The target is an Sm protein from Parabasalia.

Target sequence: MSEKPMPQDYIRLSMEKRVKVKVQEGQELEGVLHAYDEHYNIILGDVLESIMGLDKNGKFIPVRQNQIDMLFVRGDRIVSIATI

Starting nanobody, numbered sequentially along the chain: QVQLQESGGGLVQAGGSLRLSCAASGSISSSNVMGWYRQAPGKEREFVAGIATGIYTKYADSVKGRFTISRDNAKNTVYLQMNSLKPEDTAVYYCAVNTGSMVDFKDINSAGYNYWGQGTQVTVSS

Here is the predicted structure of the unmutated complex.
Amino acid sequence: MSEKPMPQDYIRLSMEKRVKVKVQEGQELEGVLHAYDEHYNIILGDVLESIMGLDKNGKFIPVRQNQIDMLFVRGDRIVSIATI
Amino acid sequence: QVQLQESGGGLVQAGGSLRLSCAASGSISSSNVMGWYRQAPGKEREFVAGIATGIYTKYADSVKGRFTISRDNAKNTVYLQMNSLKPEDTAVYYCAVNTGSMVDFKDINSAGYNYWGQGTQVTVSS
Repeated sequence: MSEKPMPQDYIRLSMEKRVKVKVQEGQELEGVLHAYDEHYNIILGDVLESIMGLDKNGKFIPVRQNQIDMLFVRGDRIVSIATI
Repeated sequence: QVQLQESGGGLVQAGGSLRLSCAASGSISSSNVMGWYRQAPGKEREFVAGIATGIYTKYADSVKGRFTISRDNAKNTVYLQMNSLKPEDTAVYYCAVNTGSMVDFKDINSAGYNYWGQGTQVTVSS
């Protein structure tokens, strides 16, 4: 069992920078952090959304990718945020 | 359940202004994404403006500088102030809200948990 740092200081330091956001249920987001609030809801711009899944050989790959101009993400969906 | 009621549509001359209102009832929060969409005859519904967290806004390129979205959280009401109207702004305008956890401002249907008003007609004459 490993300890993961939760990224409170990453959020403040990441404003207007490109971040990778892992959300629940195997989705990954990459985009520019434009806003966050006291509940850690966030607004991302210029987003690459990757929906992750398993291929027929069992490999974890992006099974669908979408470009999203502006995305709202509720804080309770967020697993981690990291500046890239 | 969420119910949306639009008002403020009508006929206006080009260059004129209208203010649309959308009153929301039911279980919504100030952080939910709300927006305005429009559909002209024979065309697909398109994004006009969206608002989240009460103040963060996004506009379609065709309306930037002319339209302003705002929200009064105390009344659960979102507004669309439309200035410098053009005949190509003629459409049925729909209010929408998404109560989901991840919401694309331009495609409010994409996450599910979306609710729509009945629409209000805006007609801009030349």

All structures and binding outcomes here come from computation, and none has been measured.

## Candidate 1

The predicted effect of Y56R and V103A on binding is strongly detrimental. The variant cannot be placed reliably on the target. In the starting design, CDR2's Y56 rests against target H34, A35, I43 and M70, while CDR3's V103 contacts target F72 and shares a backbone hydrogen bond with it. Adding charge and trimming a side chain may both suit these largely nonpolar surfaces poorly. The starting design remains the current lead.

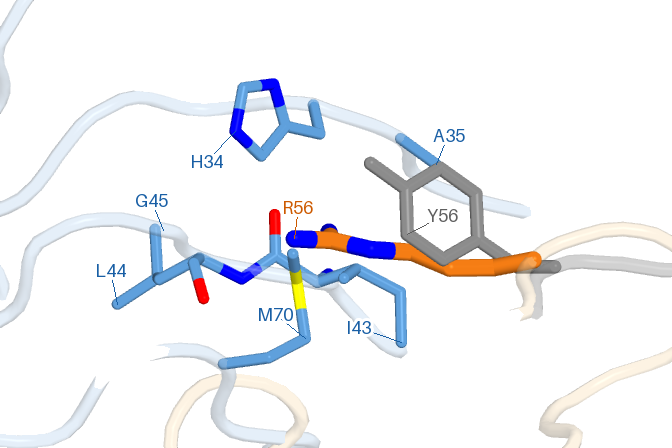
Y56R, laid onto the earlier pose near target H34, A35, I43 and M70, with the old side chain gray, the new one orange and target residues blue. Dashes in these pictures mark polar contacts in a single prediction; the text follows the consensus of the predictions, so the two can differ.

## Candidate 2

After Y56F and S101L, the modelled interface is plausibly less stable. Without its hydroxyl, the binder's ring at 56 keeps target A35 and I43 but trades H34 and M70 for Y36. L101 preserves the backbone hydrogen bond to target R74 and loses serine's hydrogen bond to R77. Either change could be responsible, and neither is kept.

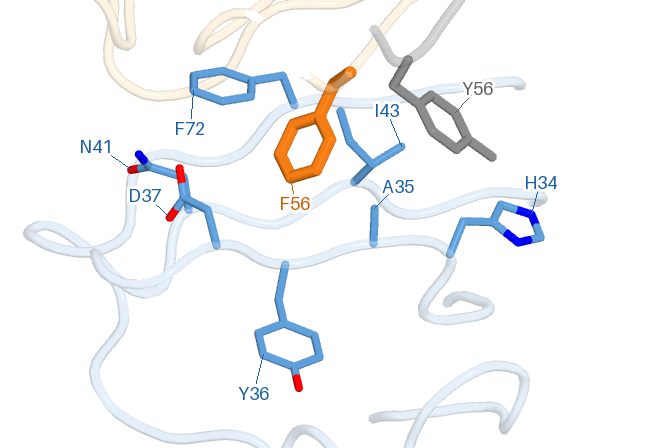
Y56F beside target H34, A35, Y36 and I43.

## Candidate 3

Following T53A and M102L, predicted affinity decreases relative to the current lead. Binder T53 only grazes target D37 and F72, so alanine gives up little. Binder M102 reaches target V23, L29 and V73, whereas leucine meets L71 and V73. A shorter, branched chain may fill this hydrophobic patch less well than flexible methionine, though the paired substitution leaves that uncertain.

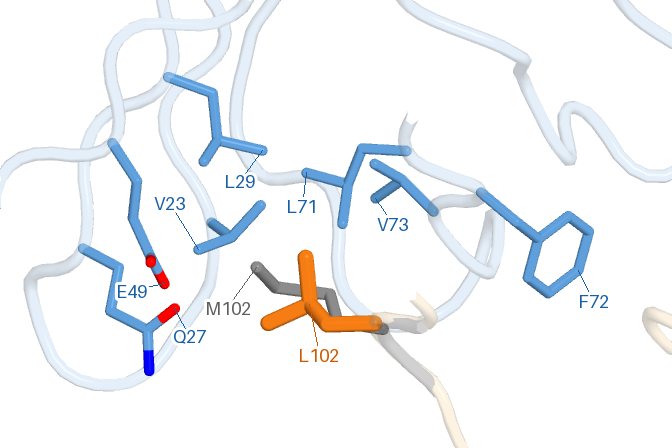
M102L among target V23, L29, L71 and V73.

## Candidate 4

Here is the takeaway for N32D and S101A: predicted binding improves. In CDR1, N32 has no steady partner, but D32 forms a salt bridge with target R74. A101 gives up the hydrogen bond to target R77 while still touching it and keeping the backbone bond to R74. Binder S31 also gains a hydrogen bond to target N41. The new charge pair is an appealing explanation, although it is not tested alone. Both substitutions enter the current lead.

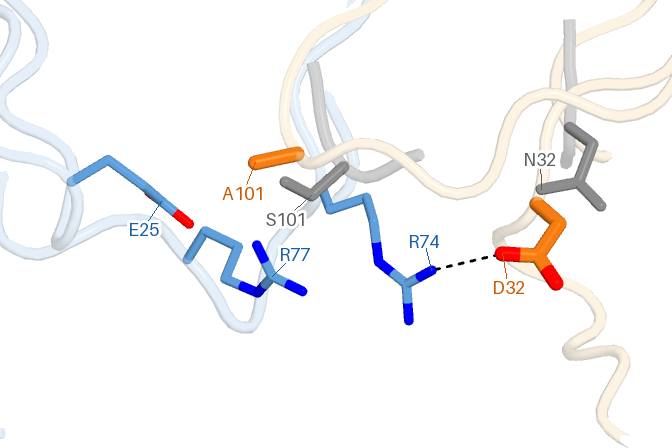
N32D and S101A near target E25, R74 and R77.

## Candidate 5

Checked in silico, D32E, Y56F and G100Y look like a major downgrade. Glutamate keeps the charge at binder position 32 but loses the salt bridge to target R74, suggesting that reach matters too. Binder F56 spreads across target A35, Y36, D37, I43 and F72, while Y100 merely brushes E25, Q27 and R74. The hydrogen bond from binder S31 to target N41 also disappears.

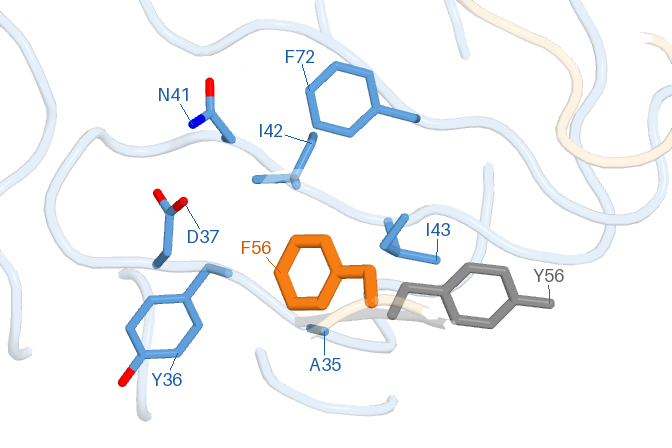
Y56F beside target A35, Y36, D37, I43 and F72.

## Candidate 6

The computed effect of S31H and A101K on binding is severely unfavorable. No dependable binding arrangement emerges, so only the old contacts offer clues. Histidine replaces the serine bonded to target N41, and lysine puts a long, positive side chain next to target R74 and R77. Crowding or charge repulsion could each contribute.

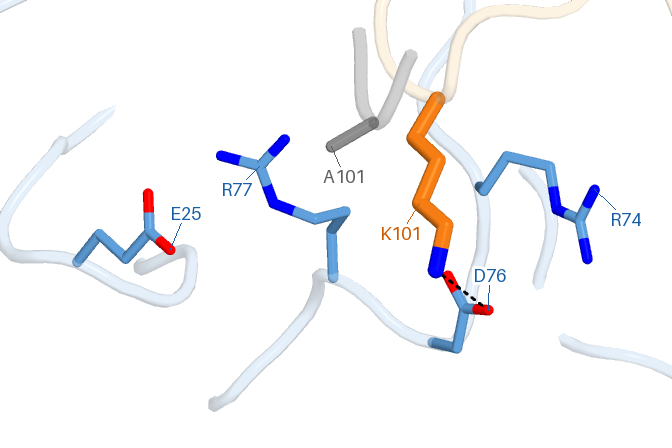
A101K near target E25, R74, D76 and R77.

## Candidate 7

With S29G, Y56H and F105P, the predicted interface is plausibly far less stable. The binder's position becomes uncertain. In the current lead, S29 skims target R74, Y56 lies against I43 and M70, and F105 touches F72. Proline is a natural suspect because it restricts the backbone and cannot donate a backbone hydrogen bond, but the other substitutions may share the blame.

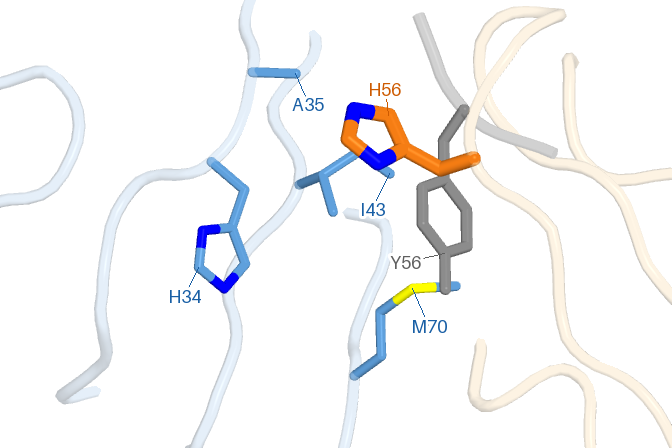
Y56H near target H34, A35, I43 and M70.

## Candidate 8

Expected affinity following Y56G, M102L and D104S drops sharply against the current lead. The model settles on no trustworthy complex. Glycine removes the ring that covers target I43 and M70, leucine reshapes the contact with target Q27, L29, L71 and V73, and serine shortens the side chain beside target I68. Together these probably sacrifice too much hydrophobic contact.

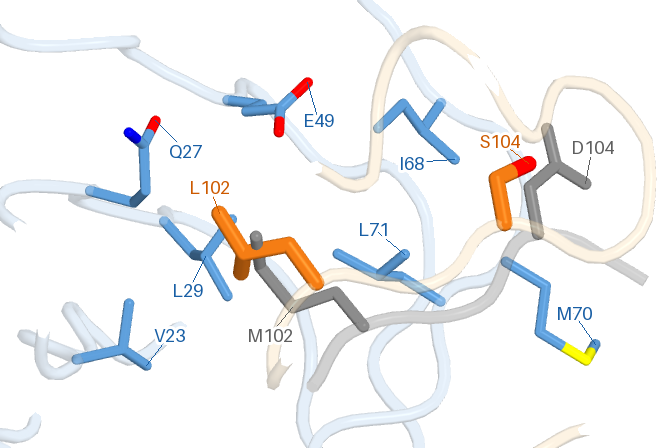
M102L and D104S near target L29, I68, M70 and L71.

## Candidate 9

For S31A, D32R and D104M, the takeaway is that predicted binding deteriorates greatly. Binder A31 has no hydroxyl to bond with target N41. R32 reverses the charge that paired with target R74 and lies against F72 instead. Binder M104 touches target I68 just as aspartate does, so the lost polar contacts in CDR1 are the likelier cause.

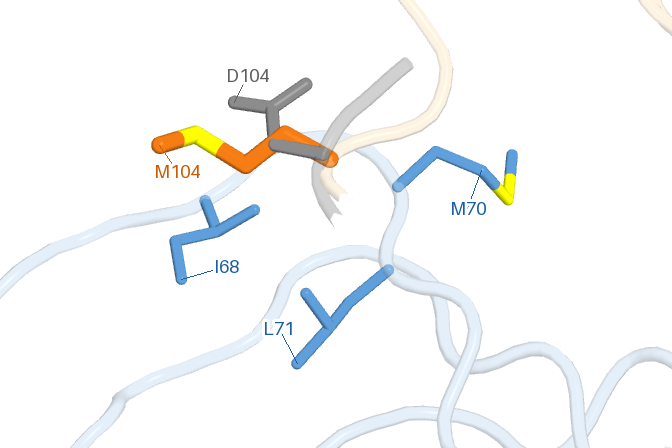
D104M beside target I68, M70 and L71.

## Candidate 10

Assessed computationally, A101S, M102L and D104P appear to be a large step backward. No convincing placement results. Serine simply restores the starting residue beside target R74 and R77. The other substitutions alter the binder's fit against target L29 and V73 and stiffen its backbone near target I68. Proline may distort the stretch of CDR3 that runs along the target's strand.

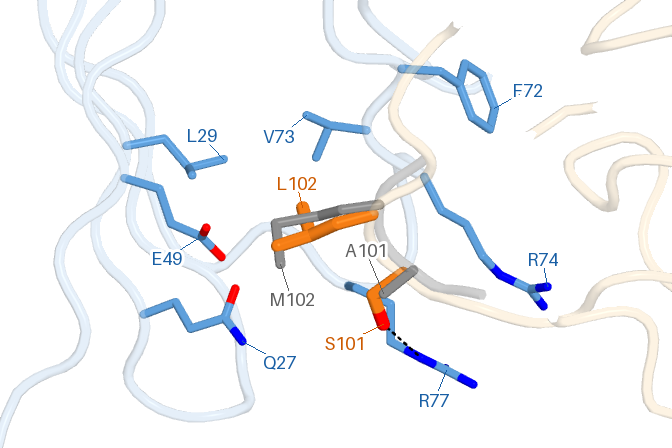
M102L and A101S near target L29, V73, R74 and R77.

## Candidate 11

The modelled effect of D32L, Y56L and D104G on binding is very harmful. Uncharged L32 loses the salt bridge to target R74 and finds no steady replacement. Binder L56 retains target I43 but not M70, and G104 hardly reaches target I68. As in the other candidates that replace D32, the bond to target N41 goes too, suggesting that this aspartate helps position CDR1.

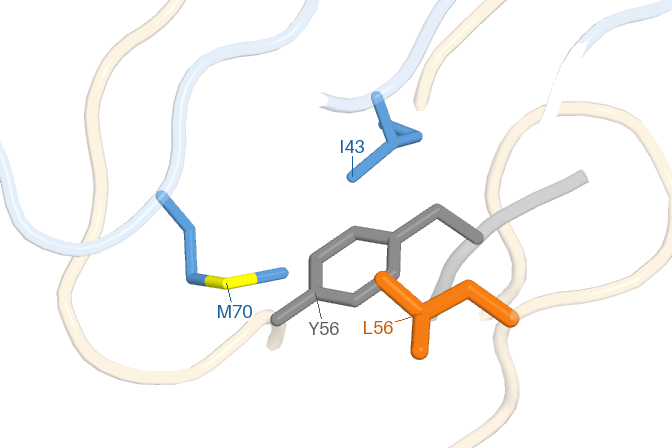
Y56L beside target I43 and M70.

## Candidate 12

After S30R and S31G, the computed interface is plausibly less stable. Binder R30 makes only glancing contact with target H39, as serine does. G31 loses the hydrogen bond to target N41, and binder I55 slips away from target Y36 and N41. The pair seems to give up contacts with too little in return, and the current lead stands.

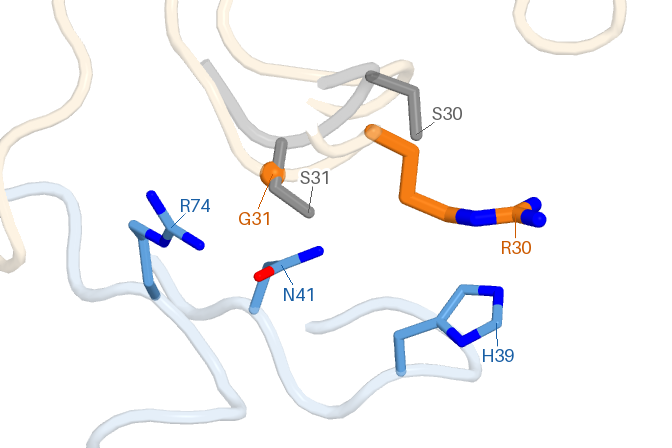
S30R and S31G near target H39, N41 and R74.

## Candidate 13

Following S31T and A101V, predicted affinity falls far below that of the current lead. The variant has no reliable docking position. Both substitutions add a branch close to the backbone, one beside target N41 and the other where the binder's backbone bonds to target R74. These sites may lack room for that shape, even when the chemistry changes little.

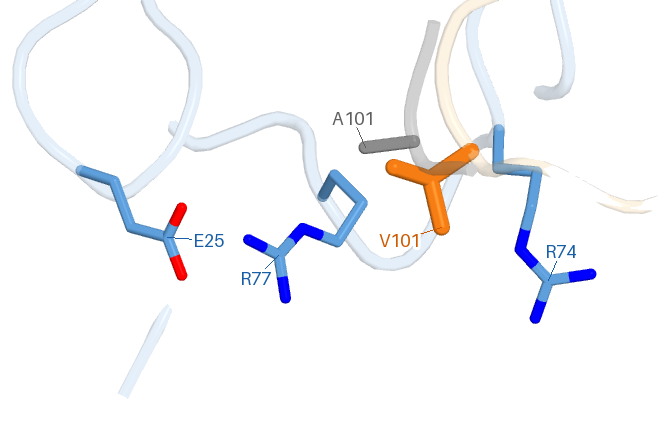
A101V near target E25, R74 and R77.

## Candidate 14

The takeaway for I55L and D104Y is that modelled binding weakens. Binder I55 nestles among target A35, Y36, D37, N41, I42 and I43, yet leucine holds none of them steadily. Binder Y104 keeps target I68, reaches L71 and adds a hydrogen bond to E49. The loss at 55 probably outweighs those gains, a reminder that isomers need not fit the same surface.

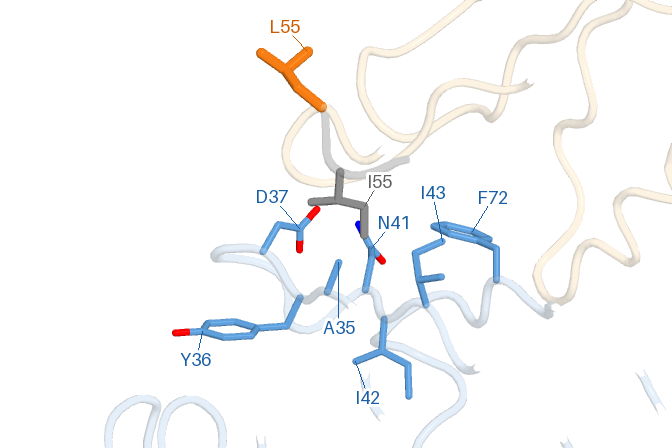
I55L among target A35, Y36, D37, N41, I42 and I43.

## Candidate 15

Checked in silico, S31N, T53G and D104R look like an upgrade. The amide of binder N31 hydrogen-bonds to both N41 and D76 of the target. G53 loses threonine's hydrogen bond to target D37, but neighboring G54 supplies a backbone bond instead, perhaps helped by the added flexibility. Binder R104 extends across target I68 and L71, and T99 gains a backbone bond to target R74. Meanwhile, binder Y56 leaves target I43 and M70, so those contacts appear dispensable here. No single substitution can take the credit, and all join the current lead.

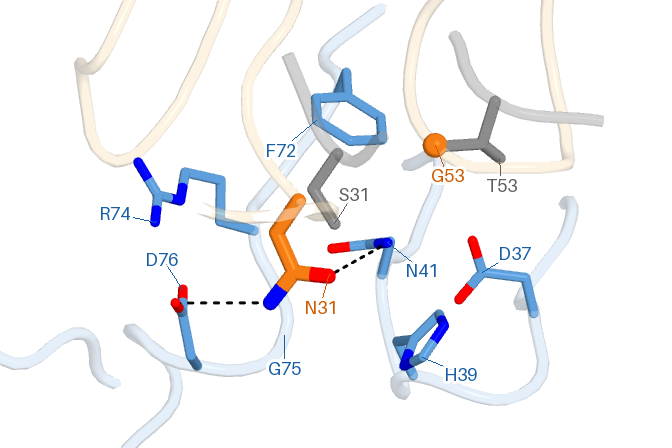
S31N and T53G near target D37, N41, F72 and D76.

## Candidate 16

The predicted effect of V103H and R104Q on binding is detrimental. Binder H103 keeps the backbone hydrogen bond to target F72 and adds contact with that residue. The shorter Q104 retains target I68 but loses L71, and binder F105 leaves target I43. The contacts change only modestly and do not clearly explain the decline.

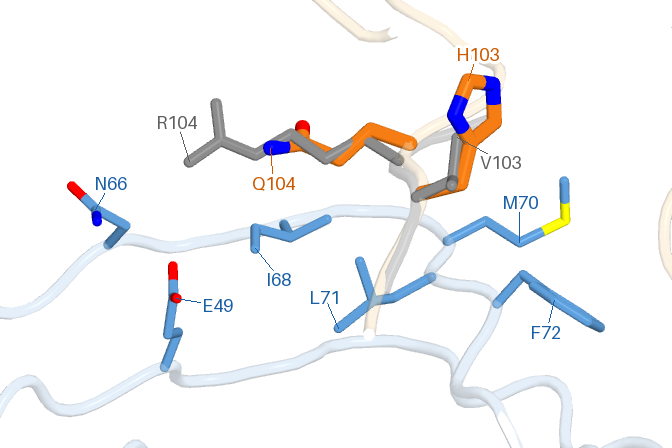
V103H and R104Q near target I68, L71 and F72.

## Candidate 17

With N31H, M102Q and V103N, the modelled interface is plausibly much less stable. The binder cannot be positioned with any assurance. Histidine replaces the amide bonded to target N41 and D76. Glutamine brings a polar group to target L29, L71 and V73, and asparagine brings another beside F72. Burying these groups without hydrogen-bond partners would probably be costly.

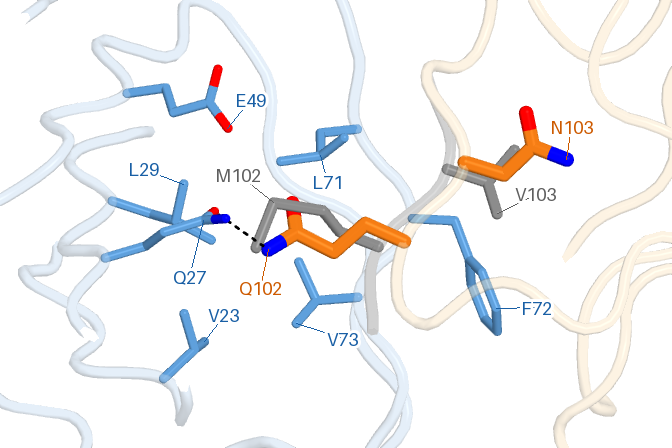
M102Q and V103N near target L29, L71, F72 and V73.

## Candidate 18

Following N31G and F105L, predicted affinity increases over the current lead. G31 surrenders the hydrogen bonds to target N41 and D76. Binder L105 loses target L71 but keeps I43, M70 and the backbone bond to M70, so an aromatic ring seems unnecessary there. Binder S30 now rests against target H39, and Y56 returns to target I43. The contacts do not fully explain the gain. Glycine at 31 also appears in the less successful candidate 12, so its value may depend on its neighbors. Both substitutions are kept.

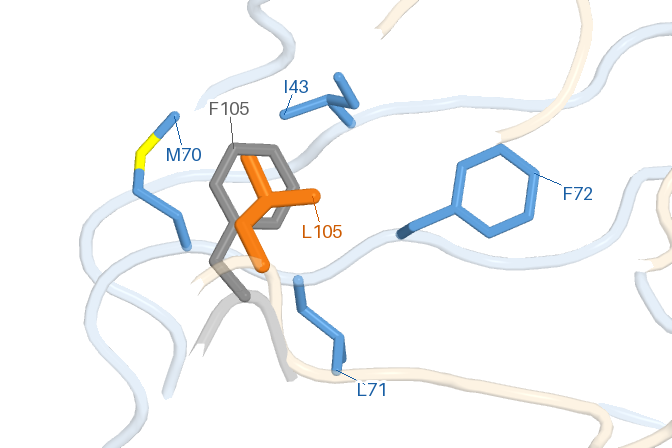
F105L beside target I43, M70, L71 and F72.

## What this target wants

Candidate 18 is the best design overall, with a confidently modelled interface and far better predicted binding than the start. It carries S31G, N32D, T53G, S101A, D104R and F105L.

Final sequence: QVQLQESGGGLVQAGGSLRLSCAASGSISSGDVMGWYRQAPGKEREFVAGIAGGIYTKYADSVKGRFTISRDNAKNTVYLQMNSLKPEDTAVYYCAVNTGAMVRLKDINSAGYNYWGQGTQVTVSS

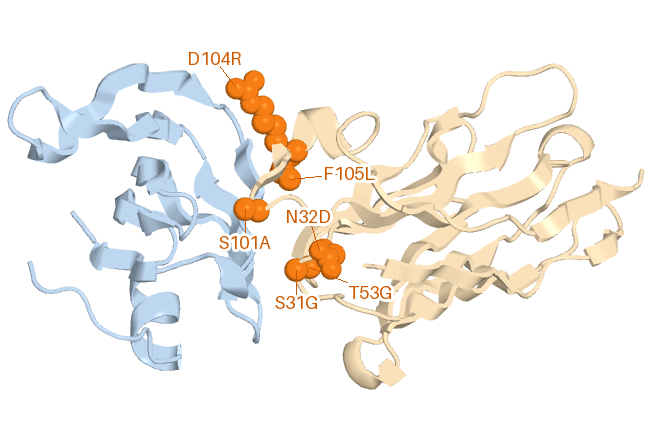
The final complex, with the target pale blue, the binder pale orange and side chains that differ from the start as orange spheres.

The predictions favor a CDR3 that runs along the target's strand, with backbone hydrogen bonds from binder 101, 103 and 105 to target R74, F72 and M70. Its side chains are small at 101, flexible and nonpolar at 102, where methionine meets target L29, L71 and V73, and hydrophobic at 105, against target I43 and M70. Valine stays at binder 103, and arginine is accommodated at 104 beside target I68.

In CDR1, the predictions favor aspartate at 32, paired with target R74, while the hydrogen bonds from binder 31 can be given up in some settings. In CDR2, they favor isoleucine at 55 against target A35 to D37 and N41 to I43, with glycine at 53 and tyrosine at 56. Binder V33, A52 and I55 together cover target F72.

The patterns to avoid are replacing binder D32, I55, Y56 or M102, adding bulk or branching at 101, and placing proline at 104 or 105. Every candidate combines substitutions, so these are predicted preferences inferred from combinations, with no position tested on its own.